# Fitting an antibody to a YcfA family protein

A phenylalanine sits on a loop of our target, a YcfA family protein from Hyphomicrobiales. It shares the binding site with a helix and with strands rich in arginine, lysine and glutamine. The binder is an antibody Fv.

Target sequence: MPNLTAKELVRALERAGFVFQRQKGSHATFRHPETKRTTVVPFHSGDIKRPLLKMILLQAGLTEDDFVKFL

Starting design: VH: QVQLQQSGPRLVRPSQTLSLTCAISGDSISNNRNFWSWIRQSPSRGLEWLGRTNVEHPSLNKYAVSVESRITVNPDTSRNQFTLQLNSVTPEDTALYYCAREGGEEDEENHIDYWGQGTLVTVSS VL: QSALTQPASVSGSPGQSITISCTGTSSNIGGGYSVHWYQQHPDKAPKVLLYEDSKRASGVSSRFSGSKSGNTASLTISGLQAEDQADYHCQSRDDYGNEVFGGGTKLTVL

Here is the predicted structure of the unmutated complex.
């Protein structure tokens, strides 16, 4: 799993069917219309650290194997 | 304090392109915290959101389905402004057009917190 | 027509309380999305009145309050005053990232 920027993560989440739902401060919430899962992405960081990326994917209901397909 | 100042022509002929500009003071168009939007208002349809744009995250740009085939919102970072272009207009595009910020303070969800003054655009032969 | 349904008009006398409803569907208000309210006086741009269902924008009187339950949001104006005569618009986001408005409510103060 490569290191990702917020831009790359957001684009991949959208390709996975997540929709930008709201922003509060520098944090953006994404929701999948079918599964109703949500996850939150910080906008102002450079690369997203590996532990944070794992948590974002867990909240989204995505495995790393599934997620890589959307990169 | 944030201000949105609109400019552009008030009369456009059918089939032409409607073009409006919104100049921003008190904020940067490149601020990834905020989105920059166009909204129009007519007696028959009320307020109608047309779309939003963000310079830092262009994949989050979104246009209303009703206009998505005809609309472009173009940021101009050097002038701190953004434009609306709506192609192939008809008299049904006659409306009062507002630019707007979808933003808020750090502890707030985004909402439309600033509106431009409005520009009445008439589409007529 | 409008994605959110508001009454076309509401009226009240000075000092009374009135409520304006805004009803959506499970894909917008009922899906848990916040509702925002805008006040618009004649020939003026709208301005934010309430955001996040019930939070008042800066400078907005505590006479304005909001609530949300299920598919319906409500704006309540207590102690009605002549300057409250205006159009009121509700707005929410939907499952697909669109901003959707109600048809607007004209409040008349008699």
């Amino acid at each position: 799993m490569p290191n990702l920027t917020a831009k790359e993560l957001v684009r991949a989440l959208e390709r996975a069917g997540f929709v930008f739902q709201r922003q509060k401060g520098s944090h953006a919430t994404f929701r999948h219309p079918e599964t109703k899962r949500t996850t939150v992405v910080p906008f102002h960081s450079g690369d997203i650290k590996r532990p944070l990326l794992k948590m974002i994917l867990l909240q989204a209901g995505l495995t790393e194997d599934d997620f890589v397909k959307f990169l | 304090q944030v201000q949105l100042q609109q400019s552009g022509p008030r009369l456009v002929r059918p089939s032409q392109t409607l073009s409006l500009t919104c100049a921003i003071s008190g904020d940067s168009i490149s601020n990834n915290r905020n989105f920059w939007s166009w909204i129009r208002q007519s007696p028959s349809r009320g307020l109608e959101w047309l779309g939003r744009t963000n310079v830092e995250h262009p994949s989050l740009n979104k246009y209303a389905v009703s206009v998505e085939s005809r609309i472009t919102v173009n940021p101009d970072t050097s002038r701190n402004q953004f434009t609306l272009q709506l192609n192939s207009v008809t008299p049904e595009d006659t409306a009062l057009y507002y630019c707007a910020r979808e933003g808020g303070e750090e502890d707030e969800e985004n909402h439309i917190d600033y509106w431009g003054q409005g520009t009445l655009v008439t589409v007529s032969s | 027509q409008s994605a959110l349904t508001q009454p076309a008009s509401v009226s009240g006398s000075p000092g009374q309380s009135i409520t304006i409803s805004c009803t959506g569907t499970s894909s917008n208000i009922g899906g848990g999305y916040s509702v925002h309210w805008y006040q618009q006086h004649p020939d003026k741009a709208p301005k934010v009145l309430l955001y996040e269902d019930s939070k008042r924008a800066s400078g907005v009187s505590s006479r304005f309050s909001g609530s949300k339950s299920g598919n319906t949001a409500s704006l309540t104006i207590s102690g009605l005053q002549a300057e409250d005569q205006a159009d009121y618009h509700c707005q929410s986001r939907d499952d697909y990232g669109n901003e959707v408005f109600g048809g607007g409510t004209k409040l008349t103060v008699l």

All structures and binding changes here are computed predictions rather than laboratory observations. HC and LC mark the antibody's heavy and light chains, each numbered sequentially, and residues without a prefix belong to the target. Each trial is compared with the baseline, the best design so far.

## Heavy-chain loops and the rim of the site

Which way does predicted affinity move with HC E56→K + LC Y96→S? Sharply downward. In the baseline, HC E56 grazes K7 and LC Y96 rests against P33. The variant has no reliable modelled pose. A lysine near K7 may be repelled, and serine may be too small to cover P33, but neither swap can be blamed alone.

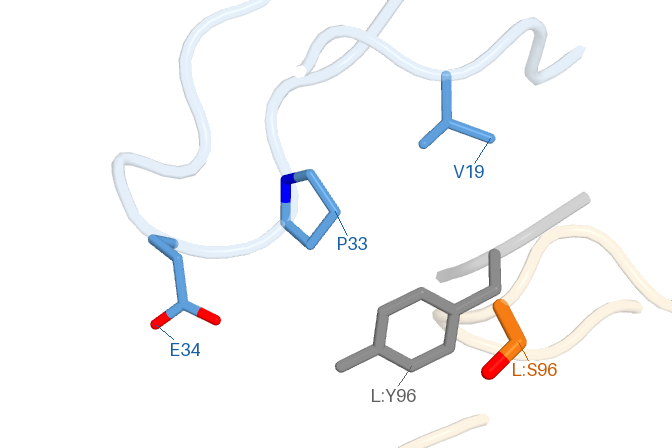
LC Y96→S laid onto the baseline's pose near V19, P33 and E34, with the old side chain gray, the new one orange and the target's residues blue. These views use one predicted model apiece and draw its polar contacts as dashes; the text counts only contacts that most of the models share.

What does HC N32→I do to the modelled strength of the complex? It strengthens it. In CDR-H1, the asparagine makes a backbone hydrogen bond to Q23, while the isoleucine lies against F43. Covering that aromatic ring with a nonpolar side chain probably explains the gain. The swap joins the baseline.

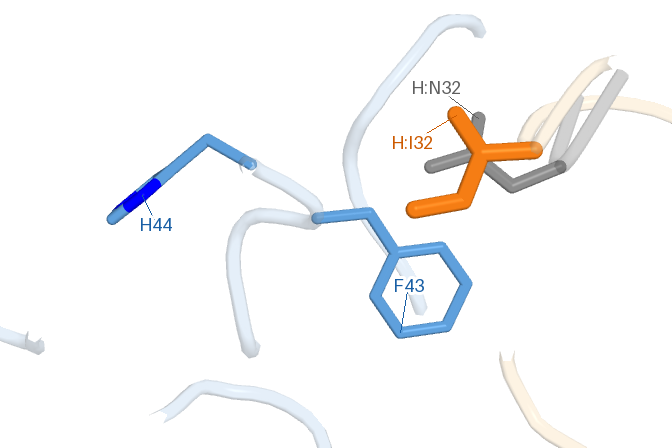
HC N32→I beside F43 and H44.

What happens if we go with HC E106→Y? Predicted binding gets weaker. This CDR-H3 position keeps its backbone hydrogen bond with G25, and the tyrosine adds packing there, but HC R33 loses a backbone hydrogen bond to Q23. Giving up a negative charge near such a basic surface may cost more than the ring returns.

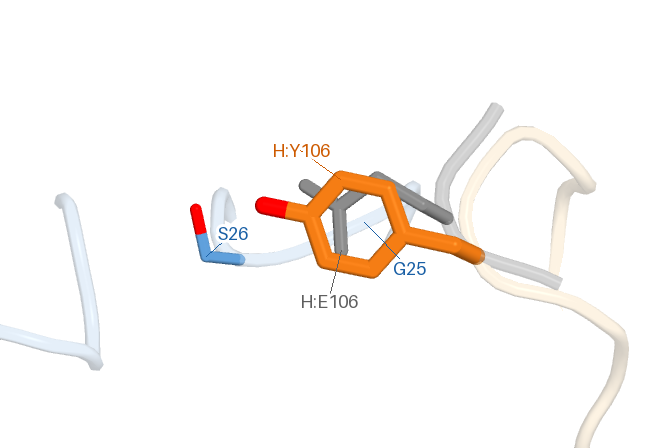
HC E106→Y beside G25 and S26.

Is HC H57→F tolerated without loss of affinity? Yes, and computed affinity even improves. The CDR-H2 histidine sits against A6, K7 and F43. Phenylalanine keeps those neighbours and also reaches V10, which suggests that a larger, less polar ring fills this patch better. It is carried forward.

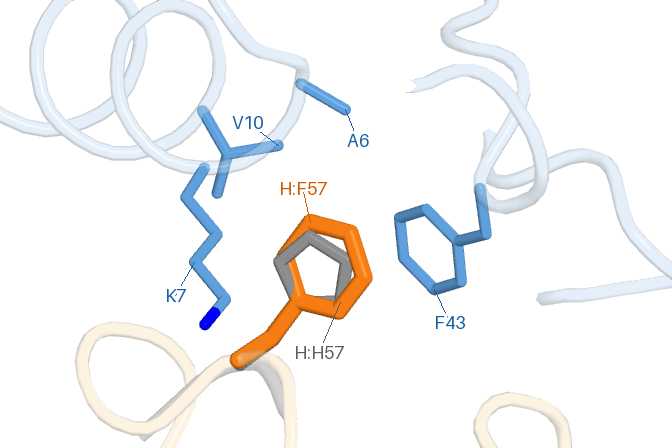
HC H57→F among A6, K7, V10 and F43.

## In and around the CDR3 loops

For HC E109→D + LC Y96→F, in which direction does binding change, if at all? Downward, the model predicts. HC E109 lies along R22, and the shorter aspartate trades that packing for salt bridges to R22 and K24. Either ring at LC position 96 only brushes V19. Lost packing or the missing tyrosine hydroxyl could be responsible, and the new salt bridges do not rescue the pair.

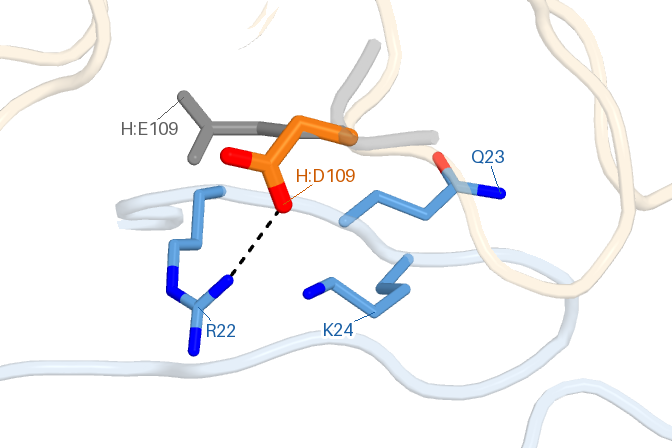
HC E109→D beside R22, Q23 and K24.

Does HC E102→L reduce binding? No, predicted binding holds. Neither side chain at this CDR-H3 position touches the target consistently. Shifts elsewhere may cancel out: HC R52 gains packing against F20, for example, while LC R93 loses its packing against Q21. The baseline stays.

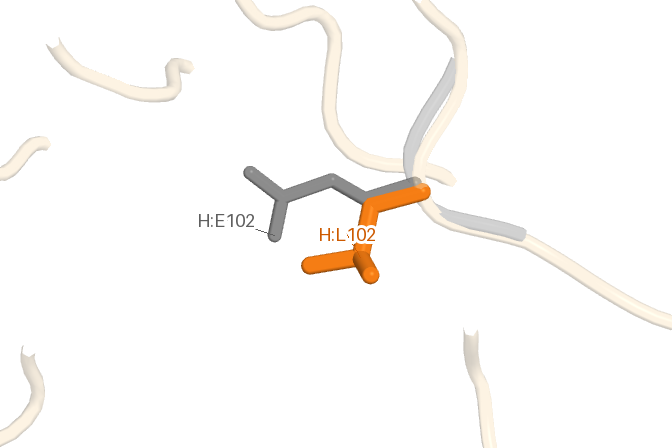
HC E102→L, with no target residue close enough to draw.

Where does expected affinity go with HC I112→F + LC E99→D? Upward, and both swaps enter the baseline. These CDR-H3 and CDR-L3 positions make no lasting contact with the target before or after. Elsewhere, HC R33 loses its backbone bond to Q23 and HC L60 its packing against E14, so the contacts do not explain the gain. An effect on loop shape is possible, from either swap or both.

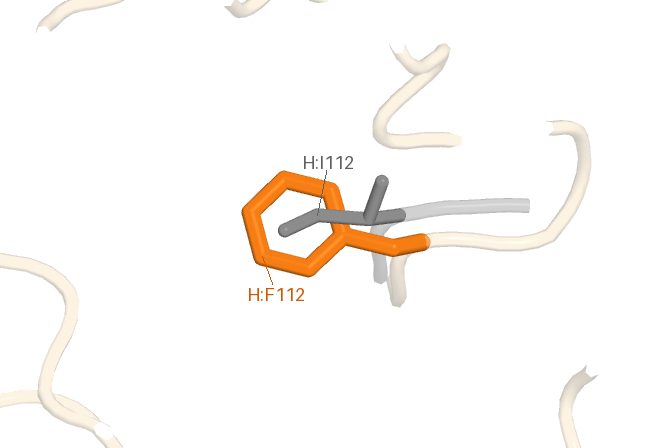
HC I112→F, with no target residue within drawing range.

## The nonpolar patch and the light-chain edge

What does HC L60→N do to the strength of the complex? It weakens it greatly in the model. The CDR-H2 leucine nestles among V10, F20, F30 and F43, whereas asparagine retains only F20 and F30. The likely penalty is lost packing together with a polar amide in greasy surroundings that offer little to hydrogen-bond with.

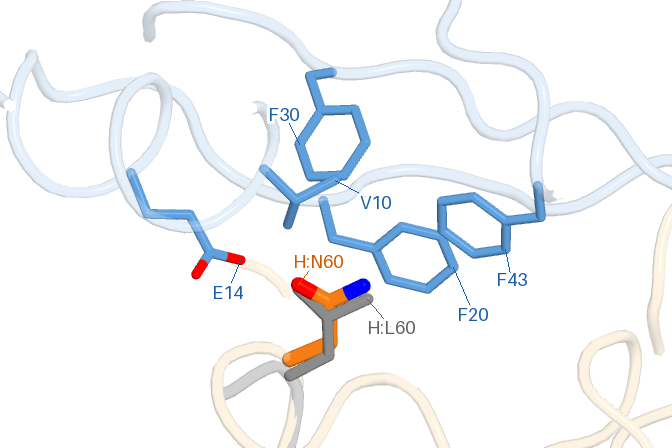
HC L60→N among V10, E14, F20, F30 and F43.

What happens to binding with HC N54→L? Very little, by prediction. The asparagine, also in CDR-H2, has no stable target contact, and leucine only skims F43, apparently too lightly to matter. The baseline is unchanged.

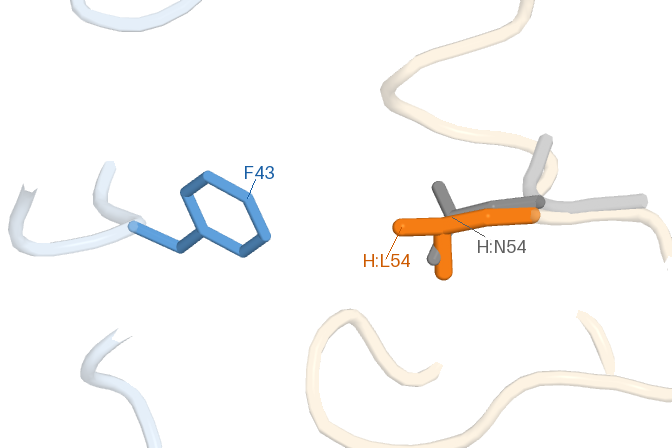
HC N54→L near F43.

Can the antibody take LC D94→F without losing affinity? Yes, computed affinity is about the same. The CDR-L3 aspartate just reaches Q21, and phenylalanine finds no steady partner. Some contacts fade elsewhere, including the HC E56 salt bridge to K7, at no evident cost. The swap is not kept.

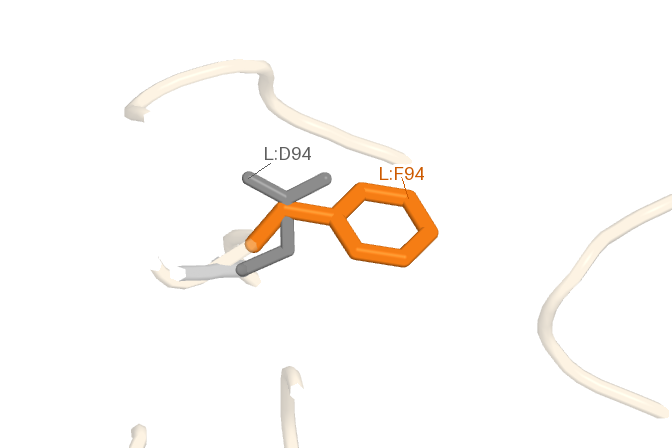
LC D94→F, with no target residue near enough to show.

Which way, if any, does binding shift for HC N54→L + LC G31→D + LC Y33→N? Upward: predicted binding improves. In CDR-L1, the glycine hardly meets R31, but aspartate packs against it, makes a backbone hydrogen bond to it, and forms salt bridges with R31 and K36. LC Y33 gives up packing against Q21 and R31 and a hydrogen bond to R31, leaving an asparagine that grazes Q21. HC L54 again skims F43, and LC D95 gains a salt bridge to K36.

Since HC N54→L is neutral alone, the light-chain pair is the likelier source of the gain, though its members are not separated. All three swaps are carried forward.

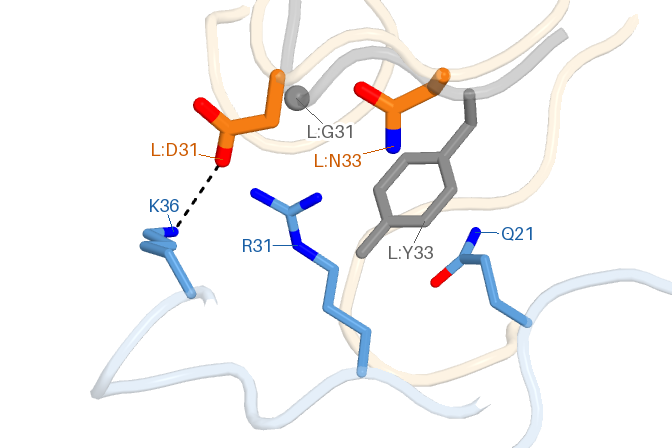
LC G31→D + LC Y33→N beside Q21, R31 and K36.

## The basic strands and the G25 loop

Does LC E52→K reduce binding? No, it holds in the model. The CDR-L2 glutamate forms a salt bridge with K24, and lysine puts a like charge there instead. However, LC K55 is no longer close to K24, and that relief may offset the penalty. The baseline keeps glutamate.

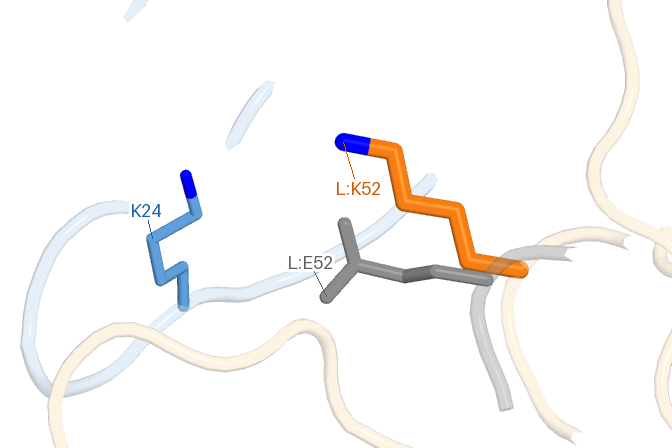
LC E52→K near K24.

Which direction does affinity move with HC R33→H? It is predicted to stay put. The CDR-H1 arginine leans on G25. Histidine does too, adding a hydrogen bond to the G25 backbone and packing against S26. These extras seem to earn little, and arginine stays.

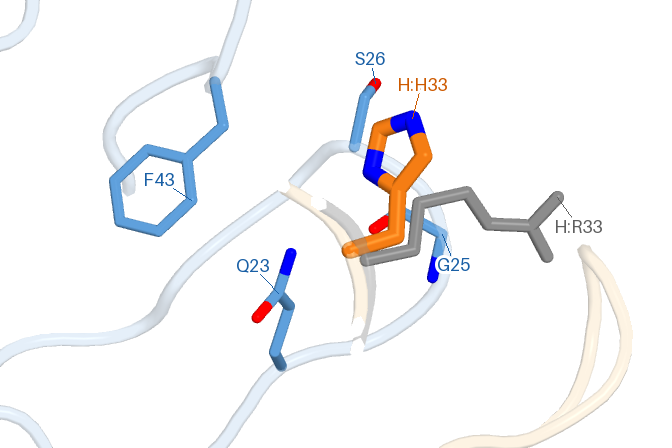
HC R33→H with Q23, G25, S26 and F43.

What does LC D31→Y do to the computed strength of the complex? Nothing notable. Tyrosine loses the salt bridges to R31 and K36 but keeps the backbone hydrogen bond to R31, and it packs against K36 instead of R31. Packing may stand in for charge here, so the salt bridges look dispensable. Aspartate remains in the baseline.

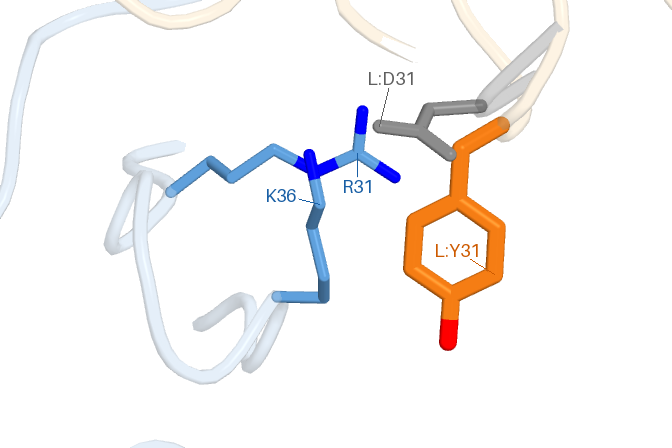
LC D31→Y beside R31 and K36.

What if we go with HC E106→S + LC R93→Q? Modelled binding gets weaker. In CDR-L3, the arginine packs against Q21 and hydrogen-bonds with it, while glutamine merely brushes F20, Q21 and R22. HC position 106 touches the target only lightly either way, but nearby HC E109 loses its packing and salt bridge with R22. The looser hold on Q21 is a plausible cause, although removing HC E106 could also contribute.

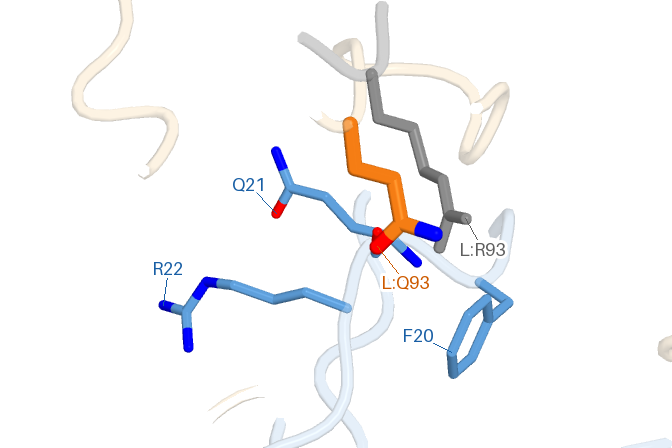
LC R93→Q beside F20, Q21 and R22.

Is HC R33→S tolerated? Yes, with expected affinity roughly unchanged. Serine preserves the arginine's packing against G25 and adds hydrogen bonds to Q23 and the G25 backbone. As with histidine, this suggests that the position needs no long, charged side chain. The baseline stands.

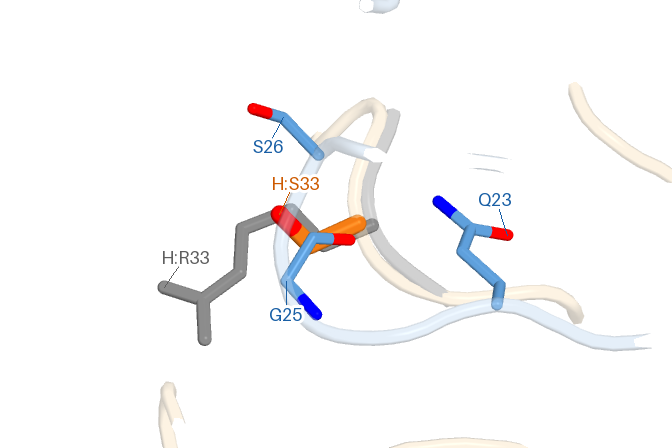
HC R33→S beside Q23, G25 and S26.

## The whole interface

The best design carries HC N32→I + HC N54→L + HC H57→F + HC I112→F + LC G31→D + LC Y33→N + LC E99→D. It is predicted to bind far better than the start, with a confidently modelled interface.

Final sequence: VH: QVQLQQSGPRLVRPSQTLSLTCAISGDSISNIRNFWSWIRQSPSRGLEWLGRTLVEFPSLNKYAVSVESRITVNPDTSRNQFTLQLNSVTPEDTALYYCAREGGEEDEENHFDYWGQGTLVTVSS VL: QSALTQPASVSGSPGQSITISCTGTSSNIGDGNSVHWYQQHPDKAPKVLLYEDSKRASGVSSRFSGSKSGNTASLTISGLQAEDQADYHCQSRDDYGNDVFGGGTKLTVL

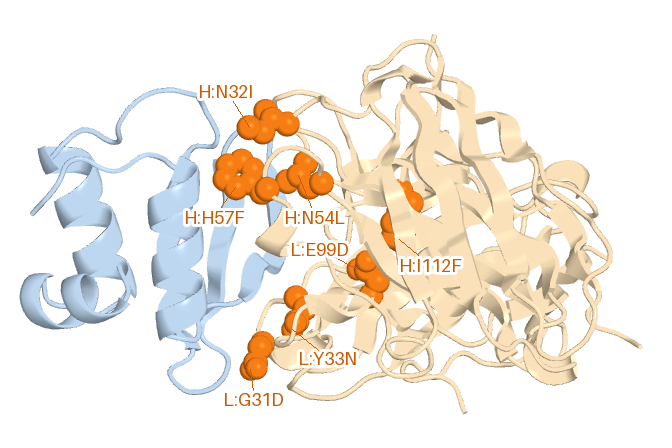
The final complex, with the target pale blue, the binder pale orange and side chains that differ from the start as orange spheres.

The predictions favor nonpolar side chains around the target's V10, F20, F30 and F43: isoleucine at HC 32, phenylalanine at HC 57 and, above all, leucine at HC 60. Along the strands, they favor keeping LC R93 against Q21, HC E109 against R22 and LC Y96 near P33, as well as HC E56 by the helix residue K7, though that evidence comes from paired swaps. LC D31 with LC N33, and HC F112 with LC D99, are likewise supported only in combination.

HC 33 accepts arginine, histidine or serine, LC 31 aspartate or tyrosine, and LC 52 either charge. The predictions argue against a polar amide at HC 60, against tyrosine in place of HC E106, and against judging a swap by its new salt bridges or hydrogen bonds alone.